Fitting a nanobody to a YhcH/YjgK/YiaL family protein

A surface that mixes acidic and oily side chains poses a chemical problem: a binder must cover the oily parts without burying charges that have no partner. This site, on a YhcH/YjgK/YiaL family protein from Bacteroidota, is such a surface. All structures and binding effects described here are computed, and none is measured.

Target sequence: MILDSVDNIEFYKSFNADIYEGLQFIKNAPVDIALGEYPISANVKALVMEYETKIDNGFGYEAHKRVIDIQFPFIGKELVKYVTLDKLSAYTAYDEVKDVTFYRTTEPESEVVIGNGIYGIFFPIDAHAPQHCYSNMPEYIKKIVIKIKVT

Starting nanobody: QVQLQESGGGLVQAGGSLRLSCAASERSFGRVVRGWFRQGPGKEREFAAAIRWHSGKTYYADSVKGRFTISRDNDKNTVYLQMNSLKPDDTAVYYCAAATMSYGDTYLREDAYDYWGQGTQVTVSS

Structure prediction before any mutation:
């Protein structure tokens, strides 16, 4: 898992070209970007969505087999809980269409805040539980999610 | 659980007006998109209007555009549908709906809404 500022995206230029392409989209997006799905390249697309944060997101942890996620709240901040997959128990079968499995844990978890210029990158081994309130109060989120195919 | 309660339905003559209201029981949920759907006699339920809570941006089905106005009252957690120049074809059960997440044009789809009211009957006589 990577947690970093949009001011530092040039650091990733040599790390992974598809990740860098996704980060450039985030940095260049207008604040009033319309909700929807945006193809960027053969391996990279963006989803622009809105929701309210919750004290409990209701679904626990998710992980993806076929994509890397970059998550960046344009408006608002959210708490994301993080645990490596080896600490988790799946409670759903893998959904081939949505590329998702859901998990629960009783283990201690890590918490990070994304938004206000901070993004998170979640690899297939990174189970993450987004959409949580960081302040115990629901908050409006407008978010860009970059989906990067792993090959 | 969020509960949505419609009010303001009834019988009206063609050319008349009605104002529907939809109050939500909980302030903290269903404040992303609010929508109105309607189901006429023998018809499938169809989209009528929607509003994005934070931006105030509004959307209308072509059949109601220019005659219906959706609005919201943030303090009362309530959405309104002002229906003017009513026609017999507007006769339907009107349903209020709320979504906790939205992207693209998902406001058009029934399956994108998490909460639904029981509906209120609007009847337009000729």
């Amino acid at each position: 898992m990577i947690l970093d500022s949009v001011d530092n995206i040039e650091f990733y230029k040599s790390f992974n070209a598809d990740i860098y392409e996704g980060l450039q989209f985030i940095k260049n997006a207008p604040v009033d970007i319309a909700l929807g799905e945006y193809p960027i390249s053969a391996n990279v697309k963006a989803l622009v969505m809105e929701y309210e944060t919750k004290i409990d997101n209701g679904f626990g942890y998710e992980a993806h087999k076929r994509v890397i996620d970059i998550q960046f709240p344009f408006i608002g901040k959210e708490l994301v809980k993080y645990v490596t997959l080896d600490k988790l128990s799946a409670y759903t079968a893998y959904d081939e269409v949505k590329d998702v499995t859901f998990y629960r844990t009783t283990e201690p978890e890590s918490e990070v805040v994304i938004g206000n210029g901070i993004y998170g990158i979640f690899f297939p081994i990174d189970a993450h539980a987004p959409q949580h309130c960081y302040s115990n109060m629901p908050e409006y989120i407008k978010k860009i999610v970059i989906k990067i195919k792993v090959t | 659980q969020v509960q949505l309660q419609e009010s303001g339905g009834g019988l009206v003559q063609a050319g008349g007006s009605l104002r529907l209201s939809c109050a939500a029981s909980e302030r903290s949920f269903g404040r992303v998109v609010r929508g109105w759907f309607r189901q006429g006699p023998g018809k499938e339920r169809e989209f009528a209007a929607a509003i994005r809570w934070h931006s105030g941006k509004t959307y209308y089905a072509d059949s109601v555009k220019g005659r219906f106005t959706i609005s919201r009252d943030n303090d009362k957690n309530t959405v309104y549908l002002q229906m003017n120049s009513l026609k017999p074809d507007d006769t339907a059960v009107y349903y209020c709906a709320a979504a906790t997440m939205s992207y693209g044009d998902t406001y058009l789809r029934e399956d994108a809404y998490d909460y639904w009211g029981q509906g209120t009957q609007v009847t337009v006589s000729s």

Numbering is sequential along each chain, with no antibody scheme applied. At the outset, the binder's V32 in CDR1 lies across the target strand E50, Y51 and E52. In CDR2, R52 rests on target L35 and forms a salt bridge with E50, while H54 meets target Y140. In CDR3, M101 and Y103 cover target Y51 and M49, and S102 makes a backbone hydrogen bond with E50. Every mutation is made in the binder, on the best design so far, called the incumbent.

Trial 1 pairs F29K with V32I in CDR1, and the model says this likely diminishes binding. F29 had only grazed target E52, whereas V32 sat against the strand. The variant has no reliable placement, so we cannot tell whether the new charge or the extra methyl group is responsible.

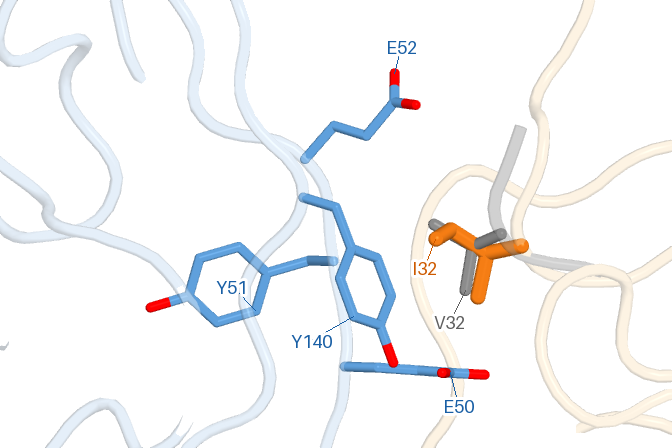
V32I with target E50, Y51, E52 and Y140, showing the old side chain in gray, the new in orange and the target in blue. Throughout, dashed lines are the polar contacts of just the one model drawn; only those that persist from model to model count as bonds in the text.

Trial 2 introduces H54M into CDR2, which keeps predicted affinity about level. Methionine lies against target Y140 as histidine did, suggesting that this contact does not need a ring. The incumbent stays.

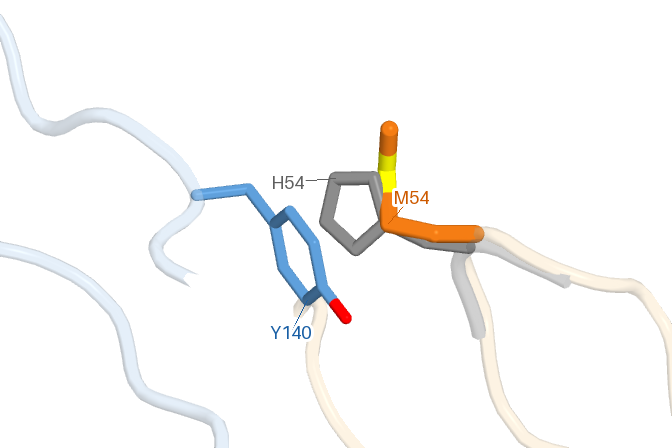
H54M with target Y140.

In trial 3, the S28K and Y103H variant's engagement likely remains steady. Lysine reaches target M137, and histidine keeps the contact with M49. Binder F29 also gains target P138, and T100 gains a hydrogen bond to K54. These added contacts bring no clear advantage, and neither mutation is kept.

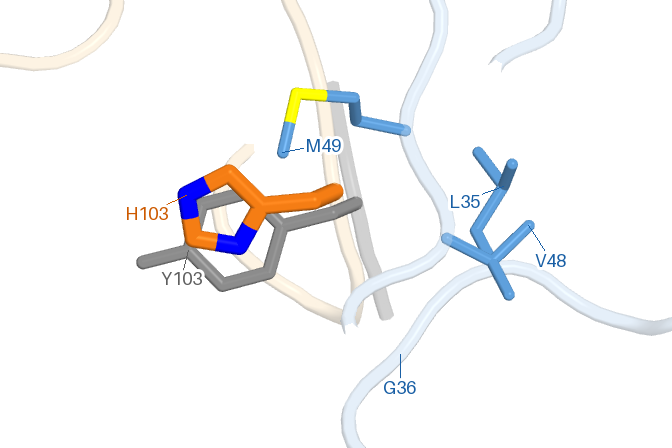
Y103H with target L35, G36, V48 and M49.

Trial 4 combines G30S and V32T, which likely diminishes binding. G30 had lightly brushed target E52, and the variant cannot be placed with confidence. Threonine puts a hydroxyl where valine offered a methyl, and serine restricts a flexible backbone, so either could be unwelcome.

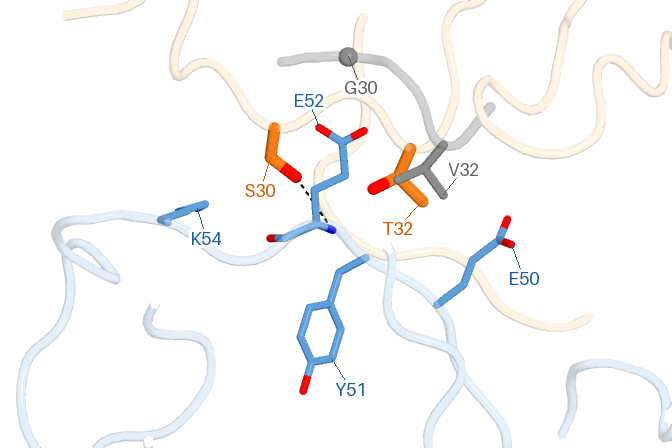
V32T and G30S with target E50, Y51, E52 and K54.

Trial 5 introduces S28R and F29L, raising predicted affinity. Both old residues made only glancing contact. Now R28 lies along target M137 and P138, and L29 fits against E52 and P138. Arginine's long carbon stem and leucine's branched tip plausibly suit this nonpolar loop. The pair becomes part of the incumbent.

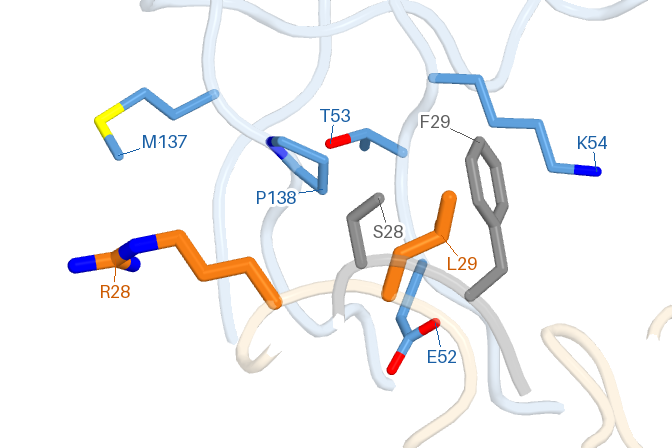
S28R and F29L with target E52, T53, K54, M137 and P138.

In trial 6, the G104E variant's engagement likely intensifies. This CDR3 glycine had no consistent partner, whereas glutamate rests against target G36. The added packing apparently outweighs any repulsion from target E37, which is close by. G104E is carried forward.

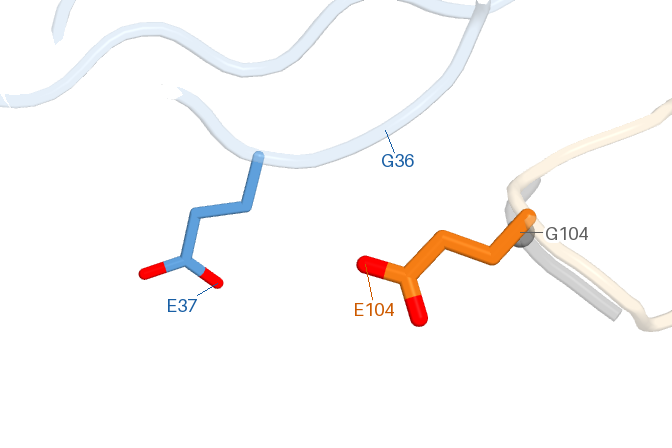
G104E with target G36 and E37.

Trial 7 makes L29I, which likely diminishes binding. Isoleucine keeps target P138 but lets go of E52. Binder R28 also loses P138, and V32 loses a backbone hydrogen bond to E52. Branching nearer the backbone may shift the whole loop, so leucine stays.

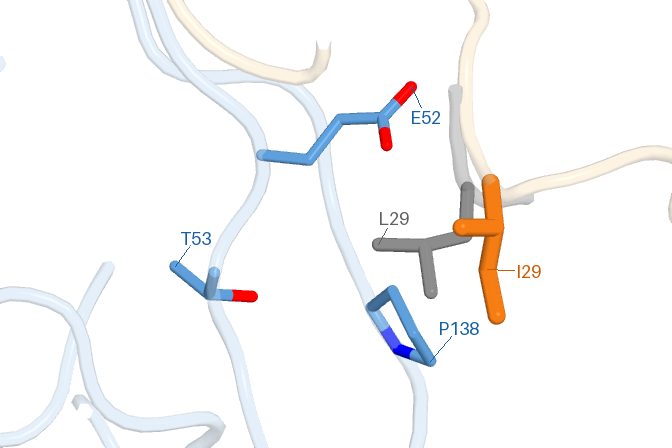
L29I with target E52, T53 and P138.

Trial 8 introduces G30E and T100I, sharply lowering predicted affinity. In the incumbent, G30 and CDR3's T100 both hydrogen-bond through their backbones to target E52, and T100 also bonds to K54. The variant finds no dependable position. An acid near E52 and the loss of threonine's hydroxyl are both plausible causes.

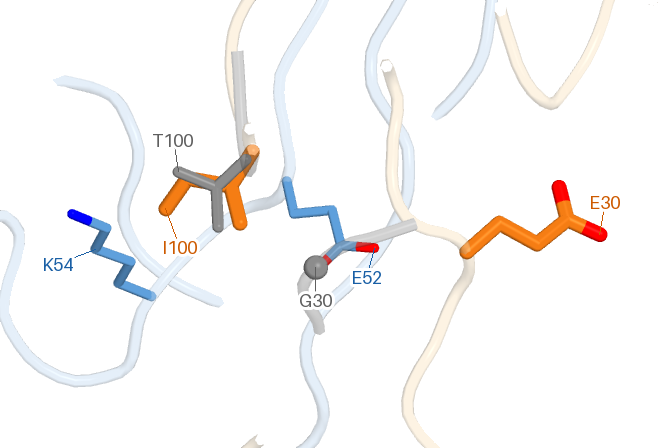
T100I and G30E with target E52 and K54.

In trial 9, engagement likely intensifies for the CDR3 variant carrying Y103N and T106S. Tyrosine had come to cover target G36, L47 and M49, yet asparagine merely skims L35. Position 106 has no stable contact before or after. Binder E104 gains L35 and is no longer close to target E37, while S102 loses its packing against E50. Relief of charge repulsion may explain the gain, though neither mutation can be credited alone. Both are kept.

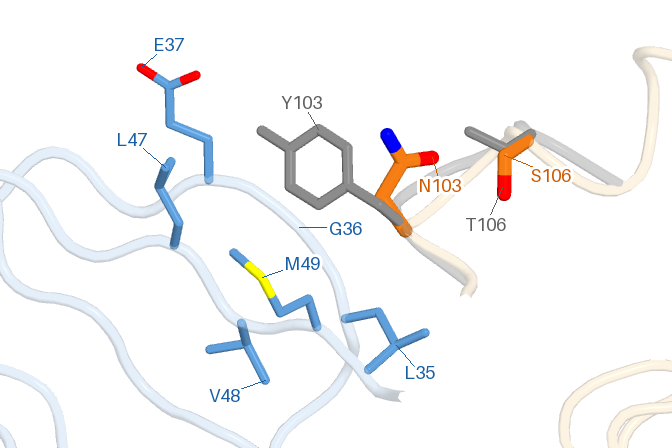
Y103N and T106S with target L35, G36, E37, L47, V48 and M49.

Trial 10 pairs L29S with E104G, which likely diminishes binding greatly. Serine trades target P138 for a hydrogen bond to E52, and glycine hardly reaches L35 and G36. Although binder S102 regains its packing against E50, the hydrogen bonds from V32 to E52 and from T100 to K54 disappear. Shrinking both side chains probably loosens the two flanks of the interface.

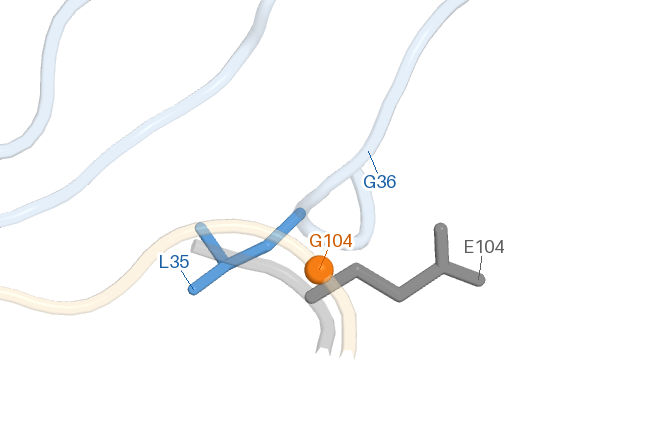
E104G with target L35 and G36.

Trial 11 introduces H54V and E104T, and predicted affinity falls steeply. Valine still touches target Y140, while threonine replaces glutamate's packing with a hydrogen bond to the L35 backbone. The same V32 and T100 hydrogen bonds are lost. As in the previous trial, a new polar contact fails to make up for what goes missing.

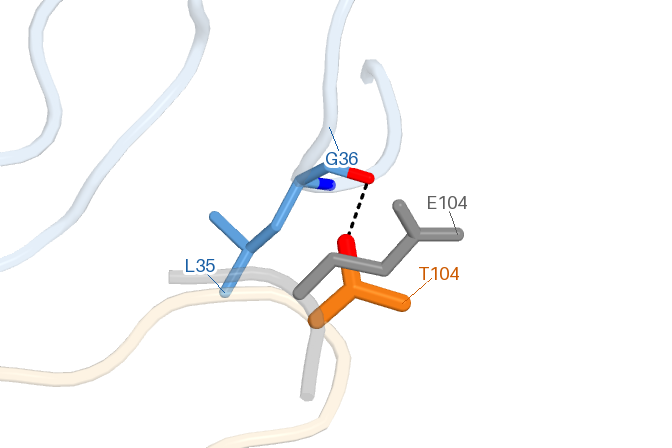
E104T with target L35 and G36.

In trial 12, the L29F variant's engagement likely fades. The restored phenylalanine still meets target P138, but binder R28 loses that proline, V32 loses its bond to E52, and E104 loses L35. Since both isoleucine and phenylalanine fall short of leucine, shape seems to matter here beyond simple hydrophobicity.

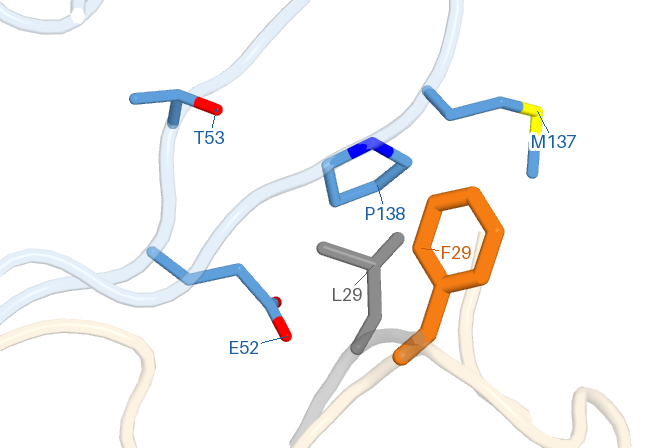
L29F with target E52, T53, M137 and P138.

Trial 13 makes the reversion R28S, which likely diminishes binding. Serine is too short to cover target M137 and P138, and the V32 bond to E52 goes again. Together with trial 12, this indicates that each mutation from trial 5 contributes.

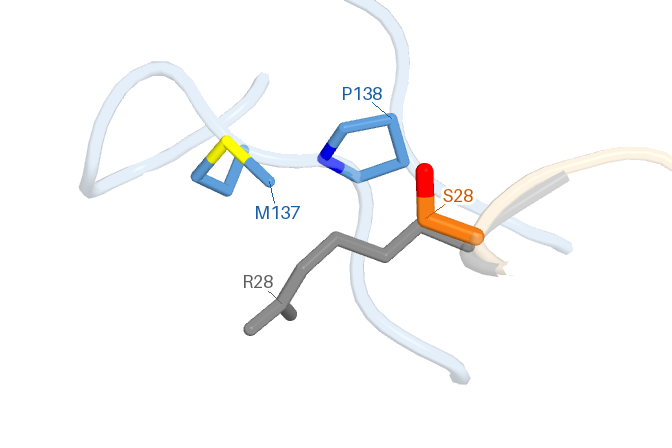
R28S with target M137 and P138.

Trial 14 introduces R31S into CDR1, markedly lowering predicted affinity. The backbone hydrogen bond from position 31 to target E52 is lost, and binder R28 and L29 leave the M137 and P138 loop. New contacts from V32 to Y140 and from H54 to E52 do not compensate. Arginine may help hold CDR1 in shape, but its contacts do not explain why the side chain matters.

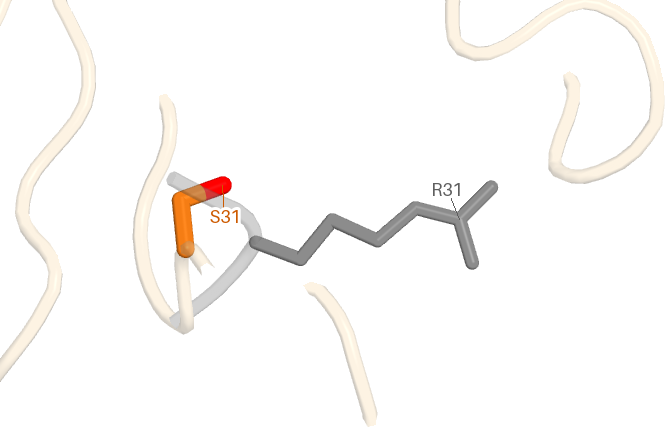
R31S, with the old binder laid onto the new pose and no target residue close enough to draw.

In trial 15, engagement likely fades severely for the G30Y and V32E variant. Both original residues made backbone hydrogen bonds to target E52, and the variant has no credible bound arrangement. Tyrosine may crowd the strand, while glutamate would bring a negative charge near E50 and E52.

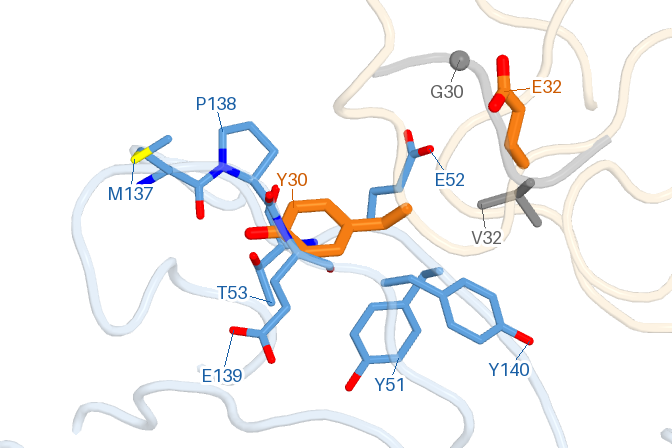
G30Y and V32E laid onto the earlier design's pose, with target Y51, E52, T53, P138 and Y140 among the residues drawn.

Trial 16 combines V32D and S102I, which likely diminishes binding greatly. V32 and S102 had bonded to target E52 and E50 respectively, and again the variant's placement is uncertain. Aspartate would face an acidic strand, and bulky isoleucine could disturb the backbone pairing. Their effects cannot be separated.

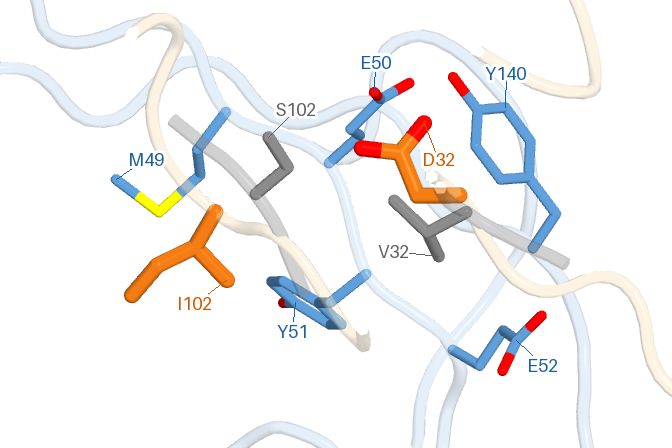
V32D and S102I laid onto the earlier design's pose, with target M49, E50, Y51, E52 and Y140.

The best design overall is the incumbent from trial 9, carrying S28R, F29L, Y103N, G104E and T106S. It is predicted to bind far better than the starting nanobody, with moderate confidence in the modelled interface.

Final sequence: QVQLQESGGGLVQAGGSLRLSCAASERRLGRVVRGWFRQGPGKEREFAAAIRWHSGKTYYADSVKGRFTISRDNDKNTVYLQMNSLKPDDTAVYYCAAATMSNEDSYLREDAYDYWGQGTQVTVSS

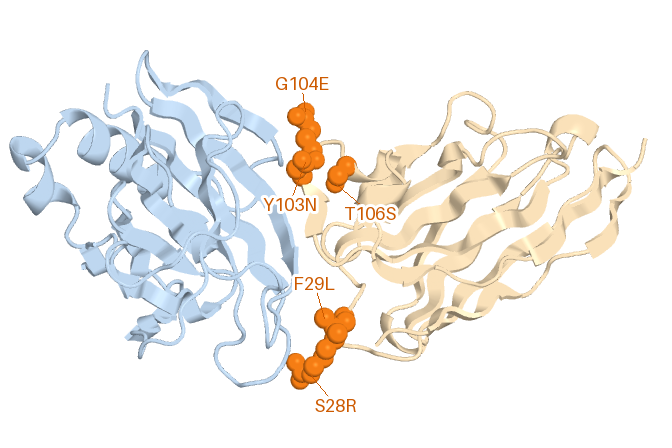
The final complex, with the target in pale blue, the binder in pale orange and side chains that differ from the start as orange spheres.

The predictions favor a binder that holds the target's acidic strand largely through backbone hydrogen bonds, from G30, R31, V32 and T100 to E52 and from S102 to E50. Binder R52 supplies a countercharge for E50, T100 bonds to K54, and V32 and M101 cover Y51. On one flank, the target's M137 and P138 suit a long arginine at binder position 28 and leucine at 29. On the other, L35 and G36 suit glutamate at 104, apparently best when it is clear of target E37. Position 54 accepts histidine or methionine against Y140, and position 103 does not need an aromatic ring.

The predictions argue against shortening binder residues 28, 31 or 104, and against trading packing for an isolated hydrogen bond. They also favor leaving G30 and V32 alone, especially avoiding acids there: every variant that changed either lost a reliable placement, although each carried more than one mutation.